Target, a SprT-like domain-containing protein from Maribacter sp.: MKKKKIDIPIYGGDLTIYHSKTLKYVRKKHKLVSTNGFDAITFRTYAKNGYARYYLAFKKDVDAGIIAHEALHIVSFIFQDYKIKFQLKNDEPQCYLLEWIVKQVHEFIDEK

Starting binder, a nanobody (VHH): QVQLQESGGGLVQAGGSLRLSCAASGRTFSDYAMGWFRQAPGKEREFVATISSFNGEPYYTDSVKGRFTISRDNAKNTVYLQMNSLKPDDTAVYYCAADDAPNVISLDPSGFMYWGQGTQVTVSS

Modelled complex:
Amino acid sequence: MKKKKIDIPIYGGDLTIYHSKTLKYVRKKHKLVSTNGFDAITFRTYAKNGYARYYLAFKKDVDAGIIAHEALHIVSFIFQDYKIKFQLKNDEPQCYLLEWIVKQVHEFIDEK
Amino acid sequence: QVQLQESGGGLVQAGGSLRLSCAASGRTFSDYAMGWFRQAPGKEREFVATISSFNGEPYYTDSVKGRFTISRDNAKNTVYLQMNSLKPDDTAVYYCAADDAPNVISLDPSGFMYWGQGTQVTVSS
Repeated sequence: MKKKKIDIPIYGGDLTIYHSKTLKYVRKKHKLVSTNGFDAITFRTYAKNGYARYYLAFKKDVDAGIIAHEALHIVSFIFQDYKIKFQLKNDEPQCYLLEWIVKQVHEFIDEK
Repeated sequence: QVQLQESGGGLVQAGGSLRLSCAASGRTFSDYAMGWFRQAPGKEREFVATISSFNGEPYYTDSVKGRFTISRDNAKNTVYLQMNSLKPDDTAVYYCAADDAPNVISLDPSGFMYWGQGTQVTVSS
């Protein structure tokens, strides 16, 4: 099992990425129950002062489609927490944030 | 954004029953996982029960299994906690909580975004 913690640019908070053969450790560590988290888990926690921590956890053989799917949940969480609306006519802020998250996940998964 | 209001607390003798209600205001109640937590004097807030948004599955802390039942009524934007066979150790302020987690449910207070003000439950011996 490996993990990486990254500060989120512009908005705030941090992102922790887990990559492991199973998601059992992540579920136990974070006191999670799940009905369909077989390949990936996305969640968040809040410190007492309101500081947000975001989490992505992937199994070893996860594909690009699953990575993009879970990364979009993180974008949605960040925009909710920072009260930013998704805009259909000006979508570059969510597109850039999504691109950044996906790049961080791929770089991490590809590390030796 | 959601606002939560608990009701139904009070004083009851051991062995008795109470039903707590949590009314949610705002949009999208059906999208939220709902939970009950409690805090006894001098203790940290602890998990009691939660009910998922995506399948209605309940989860309970061990000390209340078989005695407490969580349920939700999406038409009324309300979650309930039926508390039976109450014990003095159940004495606490009970808090309603909500979170819109996509595919997991947290059993920890740090995983819930929205909180009510709490309702006092006192169980006398």

The site combines target loops (including Lys31 to Ser34), strand residues (including Ile41, Thr42, Arg44 and Tyr46) and helical residues (including Glu70, His73, Phe77 and Gln80). The starting binder engages it mainly through CDR3, while its CDR2 residue Tyr59 rests against target Val33. Numbering is sequential along each chain, not an antibody scheme. All structures and effects on binding are computed, not measured. Each mutant is made from, and compared with, the running best, initially the starting binder.

F54L+L107Y is expected to reduce affinity. In the starting binder, Phe54 of CDR2 only grazes target Thr35, while Leu107 of CDR3 lies against target Lys31 and Val33 and forms a backbone hydrogen bond with Lys31. A tyrosine ring may fit there less well, but the mutant has no reliable pose to show this.

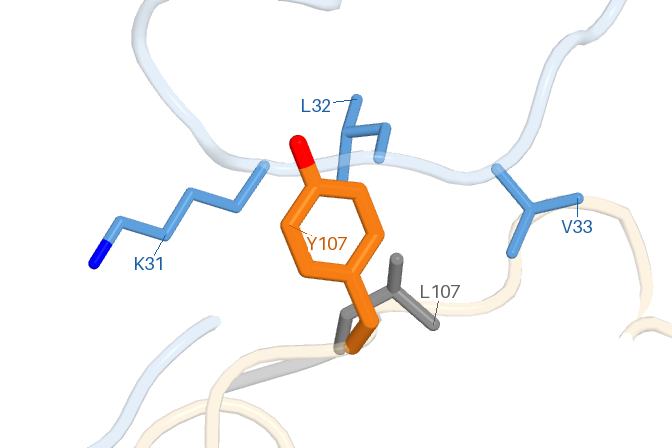
L107Y beside target Lys31, Leu32 and Val33, with the old side chain gray, the new one orange and target residues blue. Each close-up shows one of several predicted models, with close polar atoms joined by dashes; the text follows the consensus of the predictions, so the two can differ.

V104S+S110D is expected to reduce affinity sharply. Binder Val104 sits among target Leu32, Ser34, Ile41 and Phe43, a mostly nonpolar cluster that would offer a serine hydroxyl little. Binder Ser110 bonds to target Tyr46 through the backbone, an interaction less dependent on the side chain. The mutant's placement is uncertain.

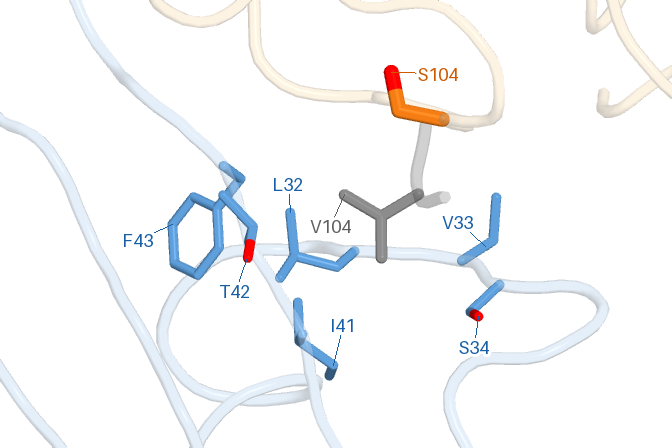
V104S, laid onto the earlier design's pose, among target Leu32, Ser34, Ile41 and Phe43.

A large drop in affinity is also expected for P102W+V104K. Tryptophan replaces the compact proline that meets target His73 and Phe77, and lysine brings a charge to the nonpolar cluster. Burying that charge is a plausible cost, though no dependable complex emerges and either mutation could be responsible.

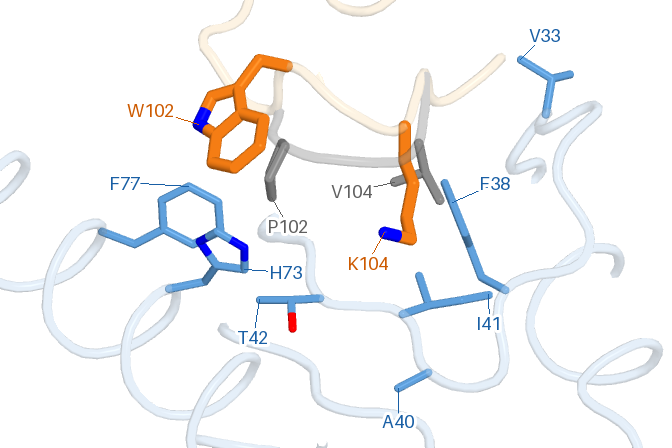
P102W+V104K near target Val33, Ile41, Thr42, His73 and Phe77.

D100K+L107W is expected to reduce affinity greatly. Binder Asp100 forms a salt bridge with target Arg44 and a hydrogen bond with target Gln80, so lysine could turn attraction to the arginine into repulsion. Tryptophan also adds considerable bulk at 107. Without a trustworthy pose, both explanations are tentative.

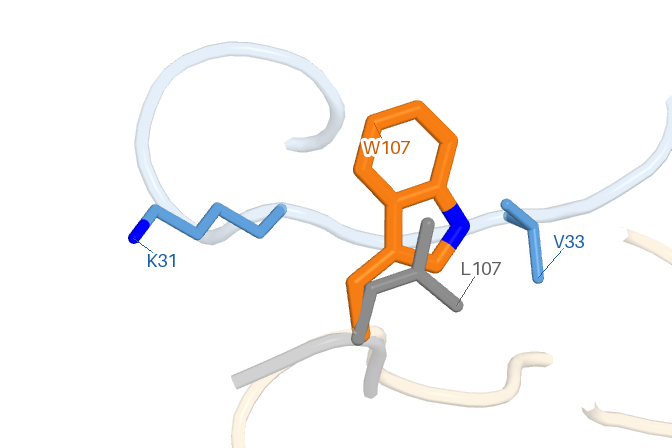
L107W beside target Lys31 and Val33.

For P102L+L107Y+S110Y, the expectation is much lower affinity. Larger side chains arrive at once beside the target's helical face, its Lys31 loop and Tyr46, and the model cannot place the binder with confidence. Every mutant so far with a ring at 107 is disfavored, although always with other mutations present.

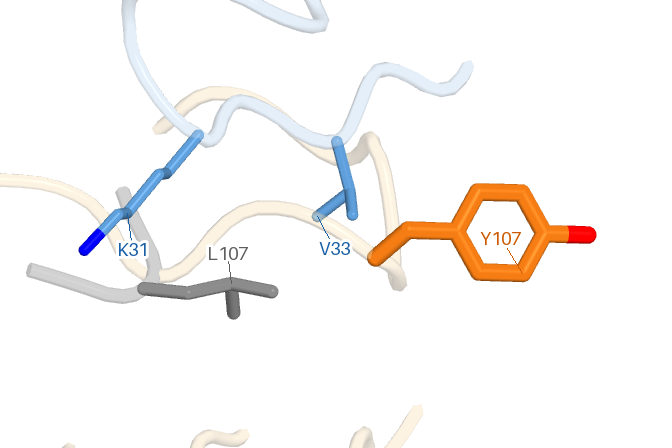
L107Y, laid onto the earlier design's pose, beside target Lys31 and Val33.

F54I+S110D is expected to reduce affinity. It removes the ring that brushes target Thr35 and adds a negative charge where the binder's backbone meets target Tyr46. The new pose is unreliable, and the old contacts offer no clear explanation.

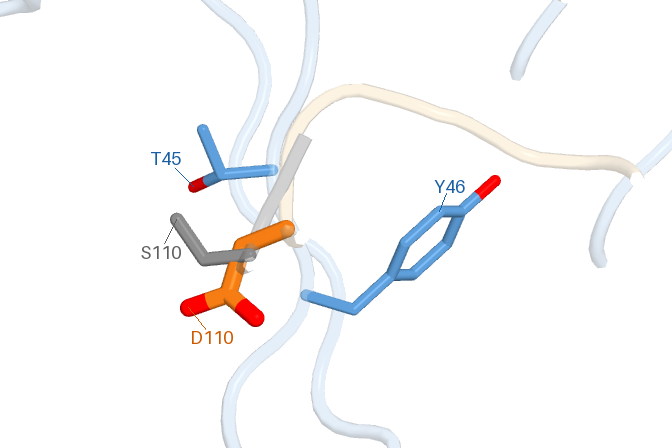
S110D beside target Thr45 and Tyr46.

With F54I+E57G+D99P, affinity is expected to fall steeply. Binder Phe54 and Glu57 only skim target Thr35, and binder Asp99 has no persistent partner on the target. Glycine loosens a backbone and proline restricts it, so altered CDR conformations are a possible cause, but no credible pose is available.

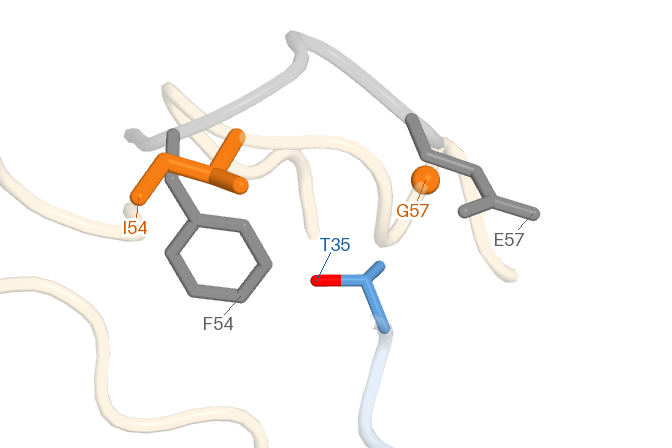
F54I+E57G, laid onto the earlier design's pose, near target Thr35.

S106N+S110D+F112Y is expected to leave affinity about the same. Binder Asn106 settles against target Leu32, which serine only grazed, Asp110 keeps the backbone bond to target Tyr46, and Tyr112 makes no lasting contact. Binder Asp108 loses its salt bridge with target Lys31. Aspartate is thus tolerated at 110 here, which casts suspicion on its earlier partners, V104S and F54I. The starting binder remains the running best.

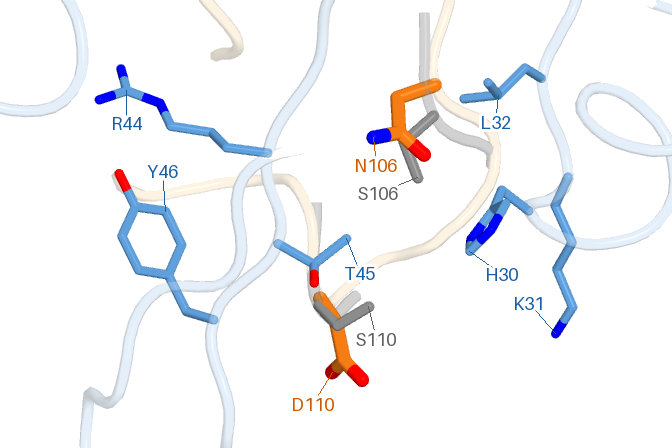
S106N+S110D near target His30 to Leu32 and Arg44 to Tyr46.

D100R+G111Y is expected to reduce affinity. Arginine replaces the acidic partner of target Arg44, and tyrosine replaces a glycine lying just within reach of that same residue. Charge repulsion would fit the D100K result, and crowding is also possible, but the pose is too uncertain to tell.

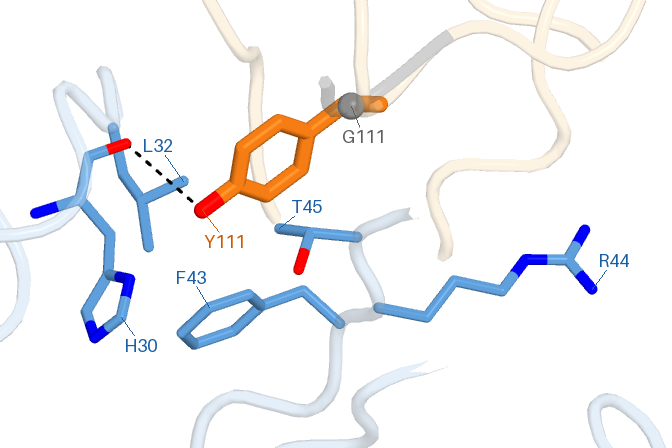
G111Y near target His30, Leu32, Phe43, Arg44 and Thr45.

V104A+I105V+M113G is expected to enhance affinity and becomes the running best. All three side chains shrink. Binder Ala104 touches the nonpolar cluster only lightly, Val105 keeps both the backbone bond and the packing with target Val33, and Gly113 gives up most of methionine's contact with target Tyr46. Binder Asn103 gains a hydrogen bond to the backbone of target Thr42, while Asp100 loses its salt bridge with Arg44. Less bulk may let CDR3 seat differently, though no single mutation can be credited.

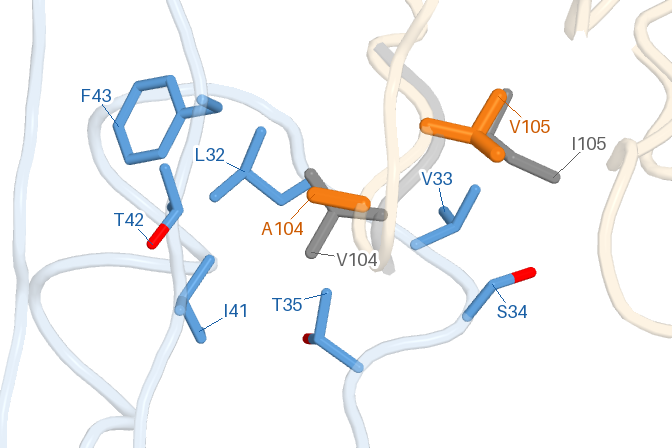
V104A+I105V beside target Leu32 to Thr35 and Ile41 to Phe43.

V105I+G113Q is expected to reduce affinity. Binder Ile105 holds target Val33 as valine did, and Gln113 lies against target Tyr46 and hydrogen-bonds to target Asp81. However, binder Pro102 leaves His73 and Asn103 loses its bond to Thr42. The added contacts at the end of CDR3 may come at the expense of its middle.

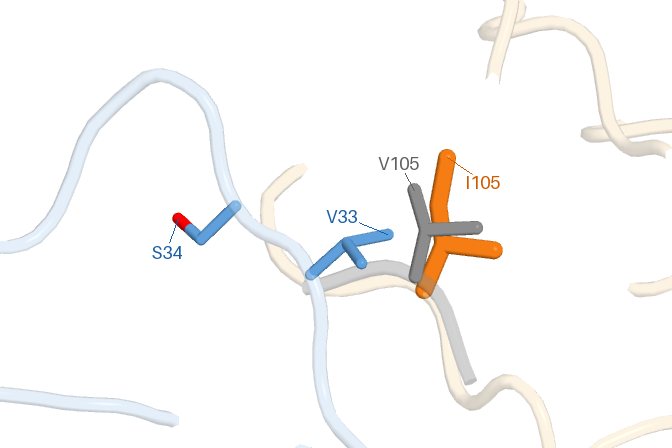
V105I beside target Val33 and Ser34.

Enhanced affinity is expected for V105I+F112Y, which is carried forward. Binder Ile105 now extends its packing and backbone bonding from target Val33 to Ser34, while Tyr112, like phenylalanine, only brushes target Tyr46. Binder Asn103 trades its Thr42 bond for a backbone bond with target Asn36 and contact with His73, and Pro102 loses both His73 and Phe77. Since V105I occurs in this mutant and the previous one, their difference lies at 112 and 113.

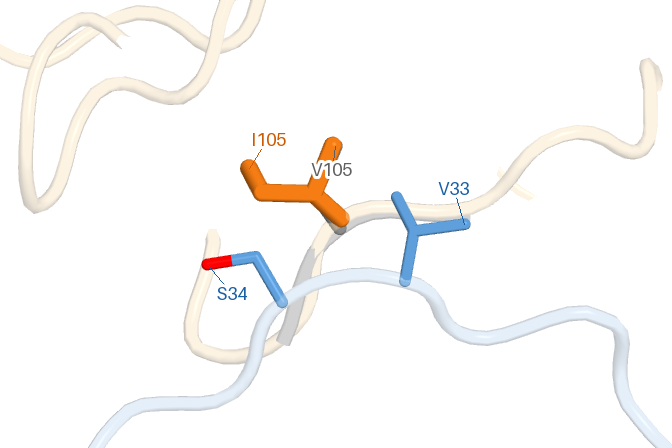
V105I with target Val33 and Ser34.

G111D+Y112W is expected to reduce affinity severely. Binder Gly111 and Tyr112 have only marginal contact with target Arg44 and Tyr46, respectively, and the mutant cannot be placed reliably. Although aspartate might pair with the arginine, both replacements of Gly111 occur in disfavored mutants, suggesting a need for glycine's small size or flexibility.

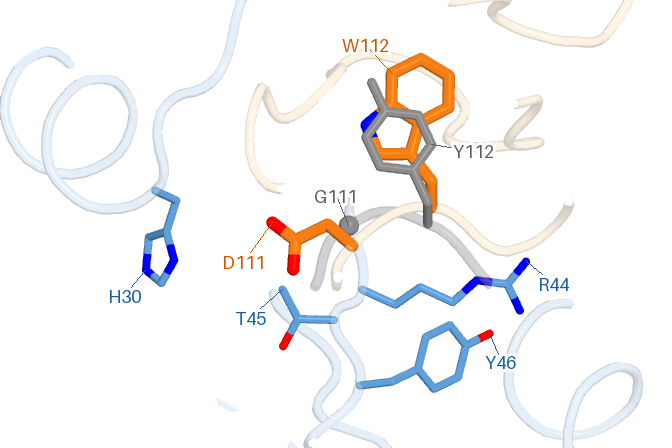
G111D+Y112W near target His30, Arg44, Thr45 and Tyr46.

D99Q+P102Y is expected to enhance affinity and becomes the running best. Binder Gln99 gives up a salt bridge that Asp99 had by now formed with target Arg44. Tyr102 lies against target His73 and Phe77, which proline had left, and its ring plausibly suits these aromatic partners. Binder Asn103 now contacts target Ile41 and hydrogen-bonds to Glu70 and the Thr42 backbone. These gains appear to outweigh the loss of its bond to Asn36 and of binder Phe54's contacts with target Ser34 and Asn36.

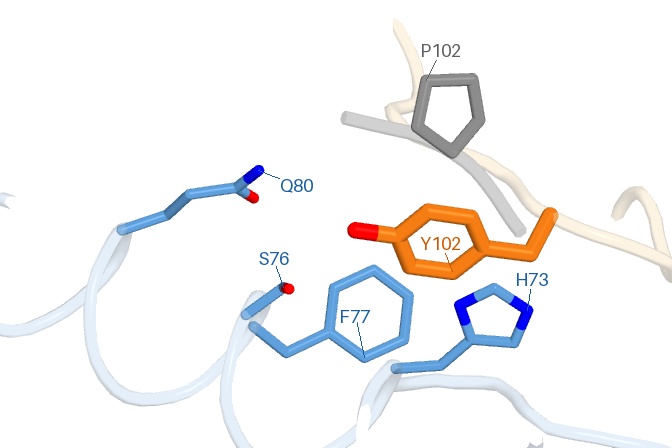
P102Y beside target His73, Ser76, Phe77 and Gln80, with the old binder laid onto the new pose.

Restoring two starting residues with Y102P+A104V is expected to reduce affinity. Binder Pro102 keeps target His73 but not Phe77. Val104 reaches target Leu32, Ser34 and Ile41, where alanine met only Leu32, yet binder Asn103 loses Ile41, Thr42 and Glu70. The residues on either side of Asn103 therefore seem to govern how it sits.

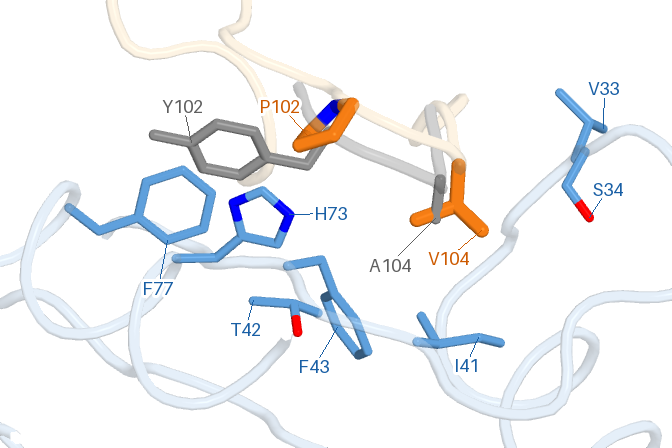
Y102P+A104V near target Val33, Ser34, Ile41, Phe43, His73 and Phe77.

D100M+N103V is expected to lower affinity. Binder Met100 rests against target Gln80 instead of hydrogen-bonding to it, and its backbone bonds to Arg44. Val103 meets target Phe38 and bonds through its backbone to Ser34, but has no amide side chain to offer Glu70 or Thr42. Binder Ala104 also leaves Leu32. New bonds from binder Tyr32 to target Gln80 and from binder Ser106 to the target His30 backbone apparently do not compensate.

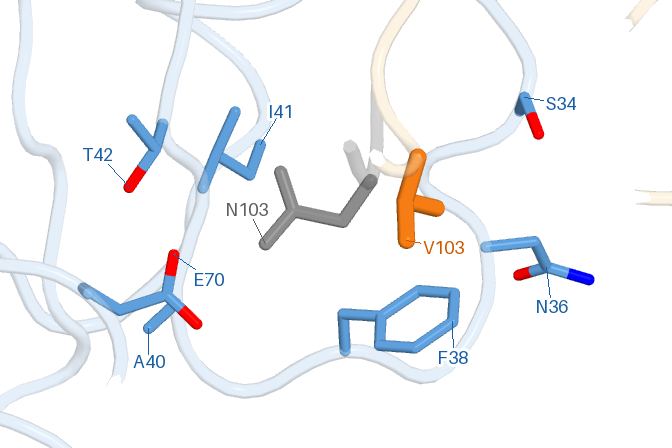
N103V among target Ser34, Phe38, Ile41, Thr42 and Glu70.

Little change in affinity is expected from D100V+G113Y, and the running best stands. Binder Val100 exchanges the hydrogen bond to target Gln80 for nonpolar contact with Phe77, Tyr113 lies against target Tyr46, and Asn103 adds a bond to the target Ala40 backbone. Aspartate thus appears dispensable at 100, pointing to N103V as the likelier cost in the previous mutant.

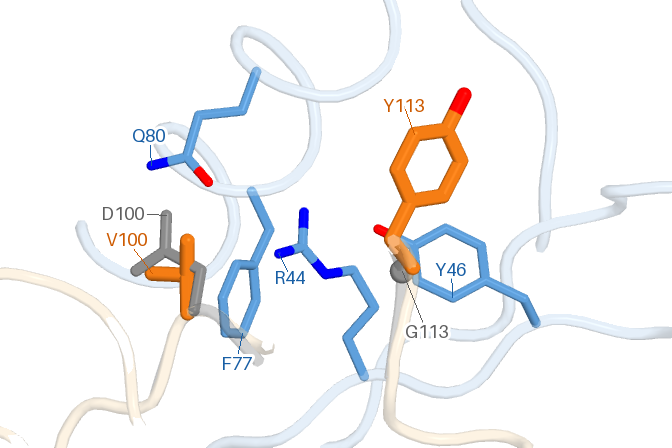
D100V+G113Y near target Arg44, Tyr46, Phe77 and Gln80.

Y102I+L107E is expected to reduce affinity. Binder Ile102 still meets target His73 and Phe77, and Glu107 keeps the Lys31 backbone bond and the Val33 contact. Binder Asp100 even regains its Arg44 salt bridge, and Asn103 bonds to the Ala40 backbone. The contacts do not explain the decline, although isoleucine may cover the rings less well, and glutamate is a poorer chemical match for valine.

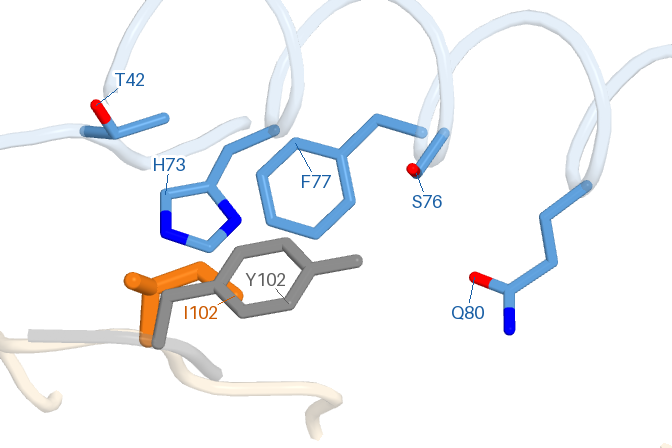
Y102I beside target Thr42, His73, Ser76, Phe77 and Gln80.

Affinity is expected to fall with S106A+G113A. Binder Ala106, like serine, stays at the fringe of target Lys31 and Leu32, while Ala113 gains contact with target Tyr46. Binder Asp108 no longer lies against Lys31. These small changes give no firm explanation, but again closer contact with Tyr46 brings no net predicted benefit.

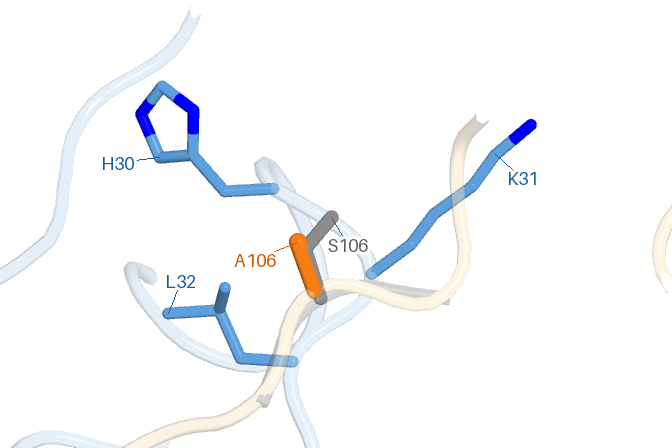
S106A beside target His30, Lys31 and Leu32.

The best design overall carries D99Q+P102Y+V104A+F112Y+M113G, with position 105 back at isoleucine. It is expected to enhance affinity greatly over the starting binder, and its interface is modelled with confidence.

Final binder: QVQLQESGGGLVQAGGSLRLSCAASGRTFSDYAMGWFRQAPGKEREFVATISSFNGEPYYTDSVKGRFTISRDNAKNTVYLQMNSLKPDDTAVYYCAAQDAYNAISLDPSGYGYWGQGTQVTVSS

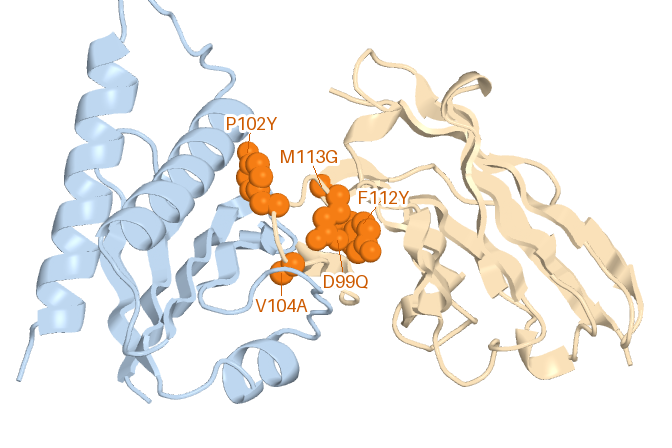
The final complex, with the target pale blue, the binder pale orange and side chains that differ from the start as orange spheres.

The predictions favor a binder whose CDR3 spans the target's loop, strand and helical surfaces. At its center they favor tyrosine at 102 against target His73 and Phe77, asparagine at 103 bonding to Glu70 and the Thr42 backbone, and a small nonpolar alanine at 104 beside Leu32. Binder Ile105 and Leu107 pair their backbones with target Val33 and Lys31 and, with Tyr59, provide nonpolar cover for Val33. Binder Asp108 supplies a negative charge for Lys31, and Ser110 a backbone bond to Tyr46. Position 100 accepts aspartate facing Gln80 or, alongside Tyr113, valine facing Phe77. A salt bridge to Arg44 appears unnecessary, as does a side chain at 113.

The predictions disfavor positive charge at 100, serine or lysine at 104, valine at 103, aromatic or acidic residues at 107, and replacement of Gly111 or Phe54. Proline, leucine, isoleucine and tryptophan at 102 also occur in disfavored mutants. Because every mutant combines mutations, these preferences are inferences about combinations more than rules for single residues.